# Nanobody substitutions at a phosphatase domain surface

The target is a tyrosine specific protein phosphatases domain-containing protein from a marine sediment metagenome.

Target sequence: MPRKSEPFTWIIKGKLAASWWPDIPILETYKKEGISVIINCSEFNNRKDVQDIFKYYHINVADYGLPTDKQIGYFLTICEKHGLNDEAIVVHCVAGCGRTGQFVVAWGAKNGYILKIWTP

Starting nanobody: QVQLQESGGGLVQAGGSLRLSCAGSGRTDDIIEMAWFRQAPGKEREFVSSIFWLDDVAVYRDSVKGRFTIARDNAANAVYLQMNSLKPEDTAVYYCAARDYIYLRYYWGQGTQVTVSS

In silico complex, binder last:
């Protein structure tokens, strides 16, 4: 289990961020940073808390699980479509590290950002 | 292989409405997104709208937001594009597209002509 870090972090500024499960302060950070799209990769569904302000996707990956090829496909396609509209995306689970990291690595591999930006 | 069949195109006066339909057949279990693109003569094909099988979340190009609505037909691996308040600049061949998660590439329909007269 990675150690606790920042509750919100740009992976690629203006395009893709990673985050803890958003409470009200974190949601205000999303607004301030220009996030318009949320991808929740946890087993818990917070759509009703956020859908009035944000476009919302729920890719339910079980705690301690790995995303399937189909789930990675959804994530990459969602990122592509919202990127076409210049819309910034945050991906989050509960703790912001494990499952979120798998999607970030997949995004980097597809877009040529392999290991240079994400794997500190 | 996925086969896509569009229907519902035609001629309509400006301000009018059309509803396009797209039905998928063949190997459809792996589809994650269905979309509409359009191409006017002499122009590049452009994205219009898509809907994701995951949550039925729709995405629209800005110029059609509020006028067009994409919706899923749960019974048939099919989508509709309801086009309201049509303008002459909406005149184009409209293409249905489907993307699977295996190749992340679109399968394309043959297209249906939409013509909006002023």
């Amino acid at each position: 289990m990675p150690r606790k870090s920042e509750p919100f972090t740009w992976i690629i500024k203006g395009k893709l961020a990673a985050s803890w499960w958003p409470d009200i302060p974190i949601l205000e950070t999303y607004k301030k940073e220009g996030i318009s799209v949320i991808i929740n990769c946890s087993e818990f569904n917070n759509r009703k808390d956020v859908q009035d302000i944000f476009k919302y996707y729920h890719i339910n990956v079980a705690d301690y699980g790995l995303p399937t090829d189909k789930q990675i496909g959804y994530f990459l396609t969602i990122c592509e479509k919202h990127g076409l509209n210049d819309e910034a995306i945050v991906v989050h689970c509960v703790a912001g590290c494990g499952r979120t990291g798998q999607f970030v690595v997949a995004w980097g591999a597809k877009n040529g950002y392999i290991l240079k930006i994400w794997t500190p | 292989q996925v086969q896509l069949q569009e229907s519902g195109g035609g001629l309509v006066q400006a301000g009018g409405s059309l509803r396009l339909s797209c039905a998928g057949s063949g190997r459809t279990d792996d589809i994650i997104e269905m979309a509409w693109f359009r191409q006017a003569p002499g122009k590049e094909r452009e994205f219009v709208s898509s809907i994701f099988w995951l949550d039925d979340v729709a995405v629209y190009r800005d110029s059609v937001k509020g006028r067009f609505t994409i919706a899923r037909d749960n019974a048939a691996n099919a989508v509709y594009l309801q086009m309201n308040s049509l303008k002459p600049e909406d005149t184009a061949v409209y293409y249905c597209a489907a993307r699977d998660y295996i190749y992340l590439r679109y399968y394309w329909g043959q297209g249906t002509q939409v013509t909006v007269s002023s």

All structures and effects on binding described here are computed, not measured.

## CDR2 and the target's Tyr57 and Ile78

What does p.Phe52Ile do in CDR2, where the binder's Phe52 (numbered sequentially along the chain) rests against target Tyr57, Thr77, Ile78 and Lys81?

The predicted effect is positive, and the variant becomes the incumbent, the design on which further substitutions are made. Ile52 trades the target's Lys81 for Tyr74 and keeps the other contacts. A compact, branched side chain may fit this largely hydrophobic patch better than a flat ring.

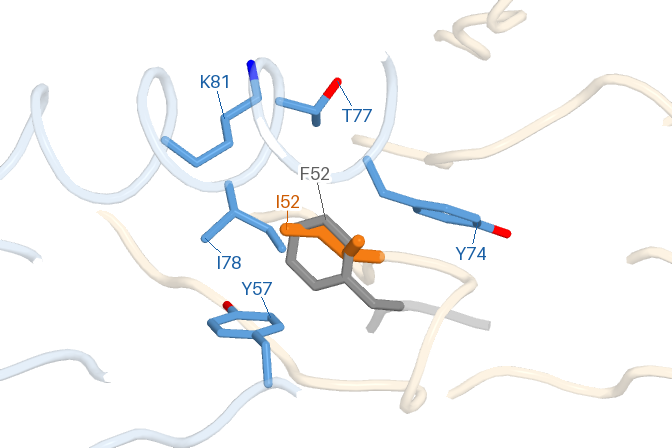
The p.Phe52Ile site, with the old side chain gray, the new one orange, and target Tyr57, Tyr74, Thr77, Ile78 and Lys81 blue. Throughout, dashed lines are the polar contacts of just the one model drawn; some don't hold up in repeat predictions, and the text doesn't count them.

## The target's strand and helix, facing the CDRs

How does p.Val57Arg/p.Tyr101Arg fare, given that binder Val57 touches target Lys55 and Tyr57, and binder Tyr101 touches target Asp69 and Lys70?

Predicted affinity decreases sharply, and the incumbent stays. No reliable pose emerges. Both arginines would lie near target lysines, so repulsion is plausible, though neither can be blamed alone.

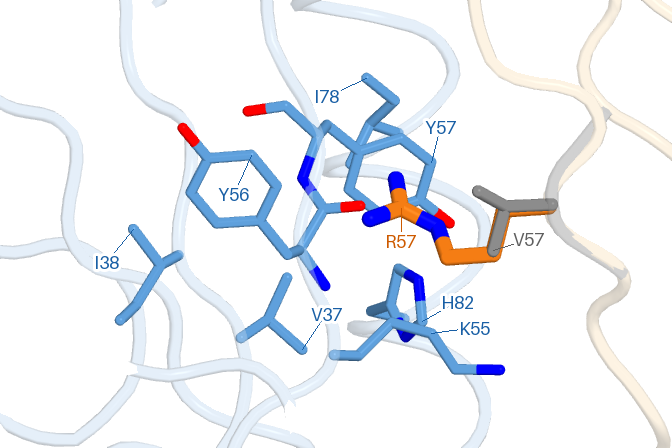
The p.Val57Arg variant laid onto the earlier pose, near target Lys55, Tyr57 and His82.

What about p.Val57Glu/p.Arg99Leu, which replaces the same valine along with a CDR3 arginine that hydrogen-bonds to target Thr77, forms a salt bridge with Glu80 and lies near the like-charged Lys81?

The pair is predicted to be very harmful and is dropped. The binder cannot be placed with confidence, perhaps because leucine can make neither of the arginine's polar bonds.

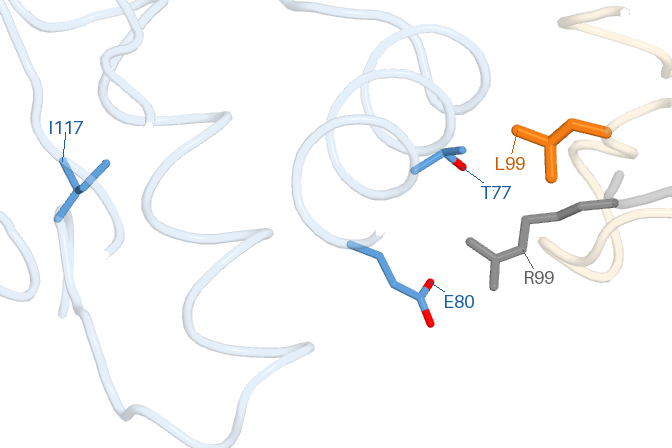
The p.Arg99Leu site with target Thr77, Glu80 and Ile117.

Does the picture change with p.Asp29Glu/p.Arg99Leu, where the arginine goes together with Asp29, a CDR1 residue whose backbone hydrogen-bonds to target Lys70?

Again the predicted effect is strongly negative, with no dependable pose. The shared loss of binder Arg99 is the likeliest cause in both trials, although it is never tested alone.

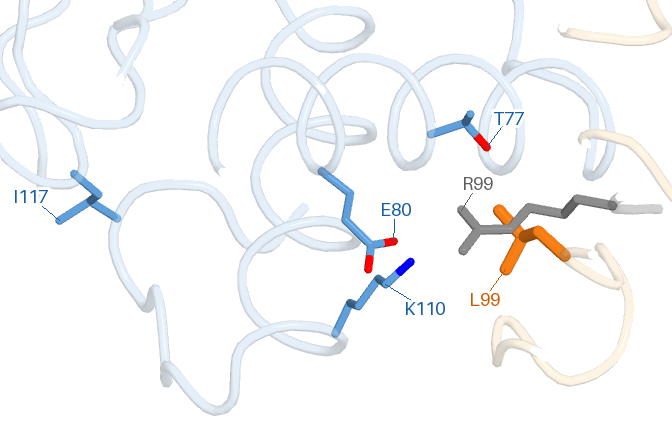
The p.Arg99Leu site with target Thr77, Glu80, Lys110 and Ile117.

## CDR2 beside the target's Arg47

What follows from p.Asp55Leu/p.Val57Glu, which changes the valine beside target Lys55 and Tyr57 and removes an aspartate that pairs with target Arg47 and hydrogen-bonds to the His58 backbone?

Predicted affinity decreases, so the incumbent stands. Binder Leu55 only grazes target Tyr56, Tyr57 and His58, while binder Glu57 rests on that Tyr57. Other contacts vanish, including the backbone hydrogen bond from binder Ala58 to target Lys55, which suggests that CDR2 sits less snugly along the strand.

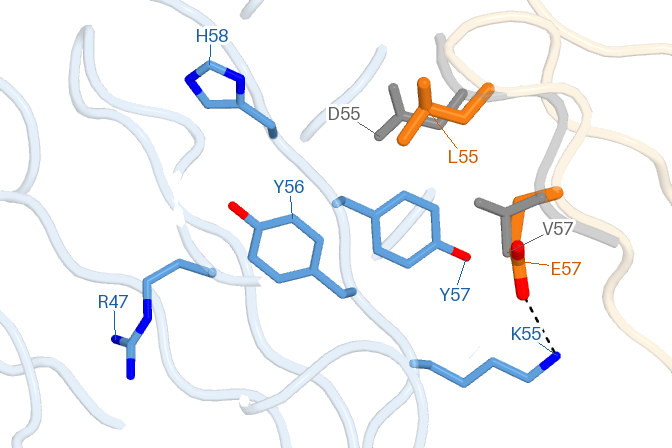
The p.Asp55Leu/p.Val57Glu sites with target Arg47 and Lys55 through His58.

How does p.Trp53Leu/p.Val57Glu compare, coupling the same valine substitution with the loss of a tryptophan that leans on target Tyr74?

This pair is predicted to be helpful and is carried forward. Binder Leu53 hardly reaches target Tyr74, but binder Glu57 forms salt bridges with target Arg47 and Lys55 while touching Tyr57. An acid plausibly suits these basic neighbours, though the smaller residue at binder position 53 may also contribute.

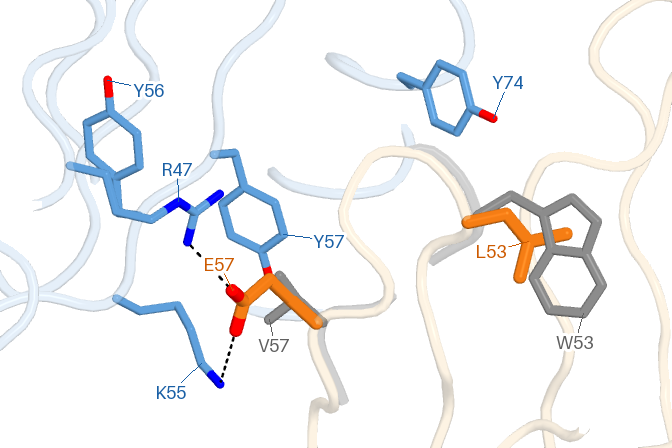
The p.Trp53Leu/p.Val57Glu sites with target Arg47, Lys55, Tyr57 and Tyr74.

What happens with p.Asp55Met/p.Ala58Gln, replacing the aspartate bonded to target Arg47 and His58 and the alanine whose backbone bonds to target Lys55?

Predicted affinity increases, and both substitutions join the incumbent. Binder Met55 just brushes target Arg47, and binder Gln58 keeps the backbone bond. The binder gains hydrogen bonds from its Leu53 backbone to target Tyr74 and from its Asp62 to target Asn85, and its Arg61 settles against target Leu84.

There are losses too: binder Ile52 leaves target Thr77, binder Leu54 leaves target Ile59, and binder Glu57 no longer pairs with target Arg47. The benefit may come from this resettling of the loop and nearby framework, and cannot be assigned to either substitution.

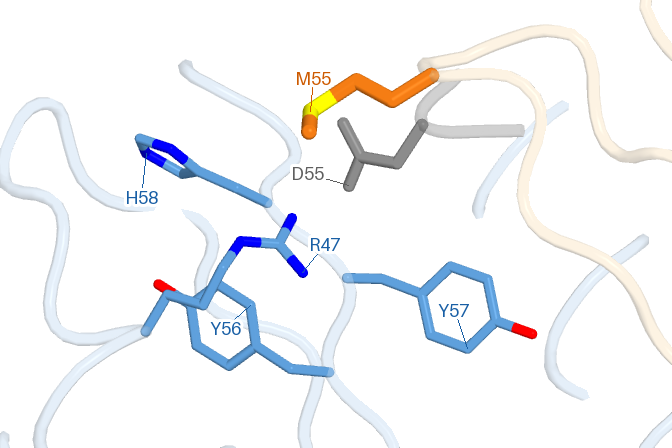
The p.Asp55Met site with target Arg47, Tyr56, Tyr57 and His58.

## Around the target's Lys81, Tyr57 and Tyr74

What is the effect of p.Ser50Tyr, at a CDR2 serine that only just reaches target Lys81?

The predicted effect is negative, and serine stays. Binder Tyr50 lies against target Lys81, but framework Phe47 loses target Lys81 and Leu84, and binder Glu33 loses target Thr77. The large ring seems to make its contact at its neighbours' expense.

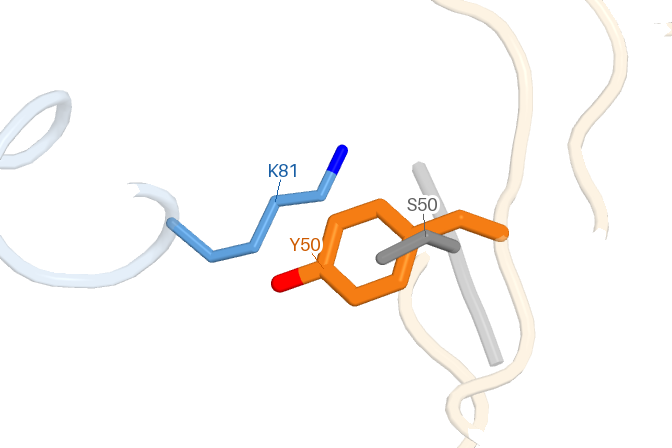
The p.Ser50Tyr site with target Lys81.

And p.Glu57Lys, which reverses the charge of a binder residue now resting on target Tyr57?

It is predicted to be very harmful and yields no trustworthy pose. With the target's Arg47 and Lys55 nearby, repulsion is a reasonable inference, consistent with the earlier arginine at this position.

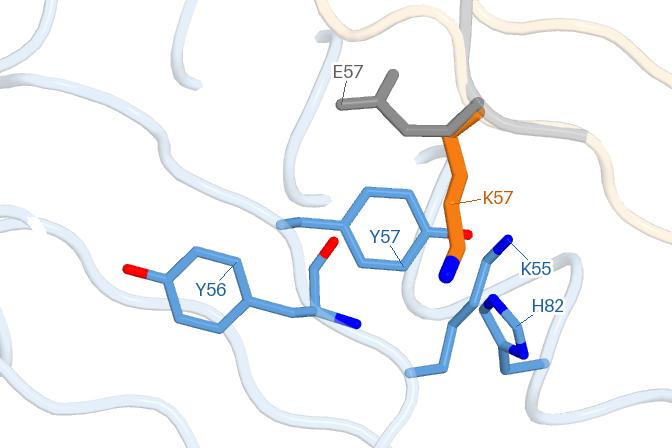
The p.Glu57Lys variant laid onto the earlier pose, with target Lys55, Tyr56, Tyr57 and His82.

How does the design respond to p.Leu54Phe/p.Tyr106Asp, when binder Leu54 touches target Tyr57 and Tyr74, and Tyr106 in CDR3 hydrogen-bonds to target Lys81?

Predicted affinity decreases steeply, and the pose is too uncertain to read. Phenylalanine may crowd the target's tyrosines, or aspartate may be too short to reach the lysine.

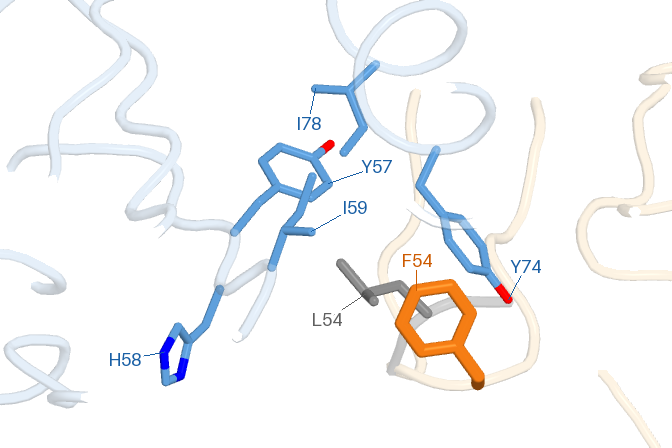
The p.Leu54Phe variant laid onto the earlier pose, with target Tyr57, Ile59, Tyr74 and Ile78.

What comes of p.Ser50Asn/p.Tyr101Leu, changing the serine at the edge of target Lys81 and the CDR3 tyrosine lying over target Asp69 and Lys70?

The predicted effect is strongly negative, with no convincing placement of the binder. Leucine may cover the end of the helix less well than a broad ring, or binder position 50 may tolerate little beyond serine.

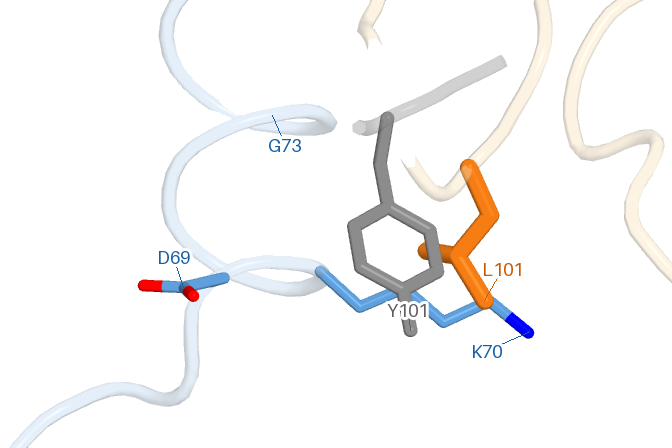
The p.Tyr101Leu variant laid onto the earlier pose, with target Asp69, Lys70 and Gly73.

Where does p.Ser50Asp/p.Leu54Phe lead, altering that same serine and the leucine that touches target Tyr57 and Tyr74?

It leads to a large decrease in predicted affinity. Binder Asp50 scarcely meets target Lys81 despite their opposite charges. Binder Phe54 contacts target Tyr74 and bonds to it through its backbone, but no longer touches Tyr57. Binder Met55 gains target Tyr74 and Ile78, while framework Arg61 and Asp62 lose contacts with target Leu84 and Asn85. Added bulk at either site may unseat the loop.

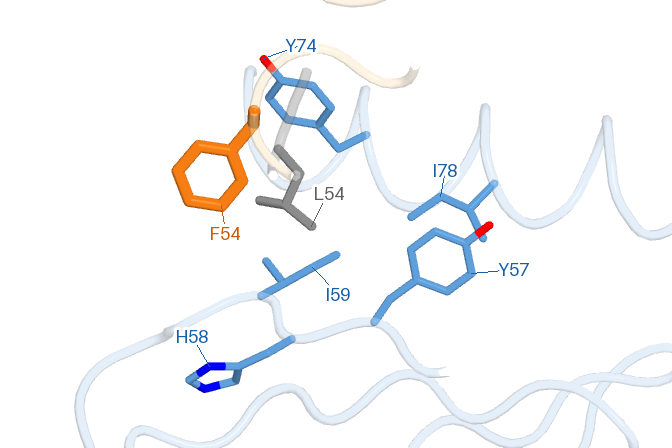
The p.Leu54Phe site with target Tyr57, Ile59, Tyr74 and Ile78.

What if that leucine shrinks and the glutamate on target Tyr57 loses its charge, in p.Leu54Ser/p.Glu57Met?

The combination is predicted to be very harmful. Binder Ser54 hydrogen-bonds to target Tyr74, binder Met57 still touches target Tyr57, and binder Met55 gains hydrophobic contacts. However, the backbone bonds from binder Leu53 and Gln58 disappear, as does the packing of binder Arg61 against target Leu84. The new contacts apparently cannot make up for these.

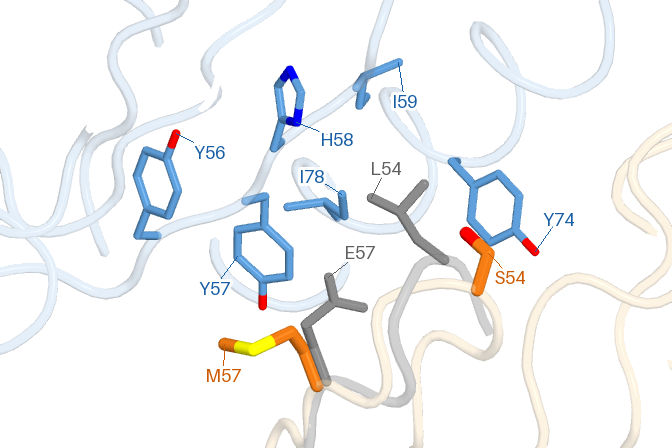
The p.Leu54Ser/p.Glu57Met sites with target Tyr57, Ile59, Tyr74 and Ile78.

## CDR3 on the helices and CDR2 on the strand

What does p.Leu104Glu/p.Tyr106Gly do to CDR3, whose leucine lies against target Gly73 and Lys110 and whose tyrosine bonds to target Lys81?

Predicted affinity decreases greatly, and the binder shifts. Both new residues merely skim target Ile117. Binder Glu33, Ala35 and Phe37 meet target Trp118, while binder Phe47 leaves target Lys81 and Leu84. One or both of the original side chains probably help set the binder's orientation.

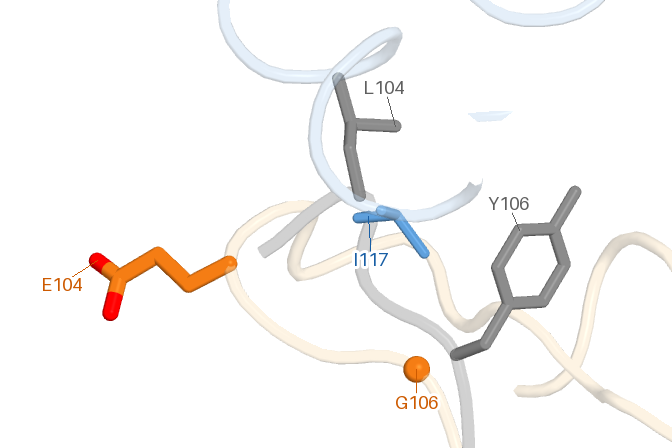
The p.Leu104Glu/p.Tyr106Gly sites near target Ile117, with the old binder laid onto the new pose.

How does p.Glu57Ile fare, putting a branched hydrophobic residue in place of the glutamate on target Tyr57?

The predicted effect is strongly negative, and the incumbent holds. Isoleucine keeps the tyrosine contact, but binder Leu53 and Gln58 lose their backbone bonds and binder Arg61 its packing against target Leu84, as in the trial with methionine here. Glutamate may help position the loop near the target's basic residues, although its direct contact alone does not explain so large an effect.

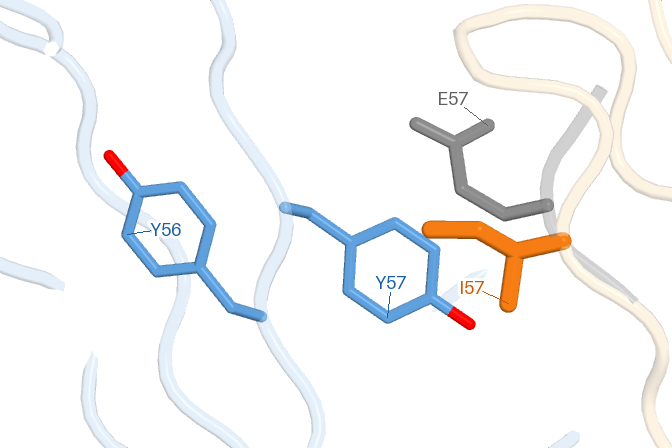
The p.Glu57Ile site with target Tyr56 and Tyr57.

What about p.Tyr106Asn, which swaps the tyrosine bonded to target Lys81 for a shorter polar residue?

This substitution is predicted to be very harmful on its own, and no reliable pose results. Asparagine can form hydrogen bonds, so tyrosine's reach or ring is probably what matters. That also fits the trials with aspartate and glycine here.

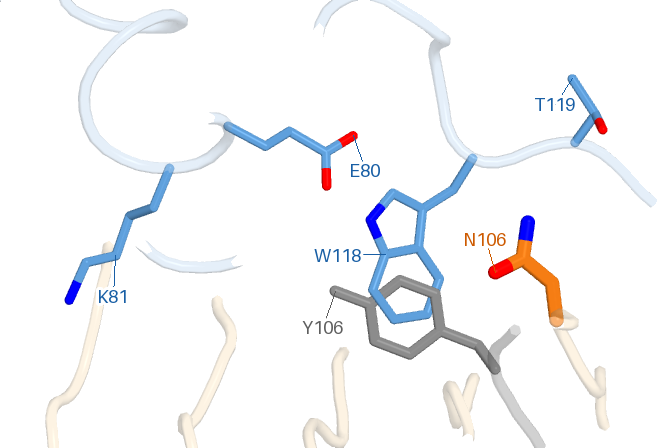
The p.Tyr106Asn site with target Glu80, Lys81, Trp118 and Thr119.

## The whole interface

The best design carries p.Phe52Ile/p.Trp53Leu/p.Asp55Met/p.Val57Glu/p.Ala58Gln. Its predicted affinity is far above that of the starting nanobody, and its interface is modelled with confidence.

Final nanobody: QVQLQESGGGLVQAGGSLRLSCAGSGRTDDIIEMAWFRQAPGKEREFVSSIILLMDEQVYRDSVKGRFTIARDNAANAVYLQMNSLKPEDTAVYYCAARDYIYLRYYWGQGTQVTVSS

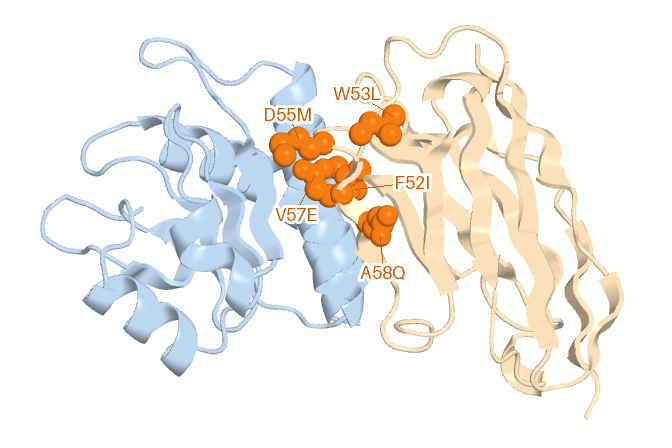
The final complex, with the target pale blue, the binder pale orange and the side chains that differ from the start as orange spheres.

Against the target's Tyr57, Tyr74 and Ile78, the predictions favor medium-sized aliphatic side chains, binder Ile52 and Leu54. Beside the target's basic Arg47 and Lys55 they favor glutamate at binder position 57, where lysine or isoleucine alone is very costly. Binder Leu53, Met55 and Gln58 are supported only as members of pairs. Backbone bonds from binder positions 53 and 58, and framework contacts with target Leu84 and Asn85, accompany the best result.

Along the target's helix, the predictions favor keeping binder Tyr106 to reach target Lys81. Paired substitutions suggest, less firmly, keeping a positive Arg99 opposite target Glu80, an aromatic Tyr101 over target Asp69 and Lys70, and a hydrophobic Leu104 against target Gly73. In the binder, they argue against bulk at position 50, loss of the acid at position 57 and shortening of the CDR3 side chains that meet the helix.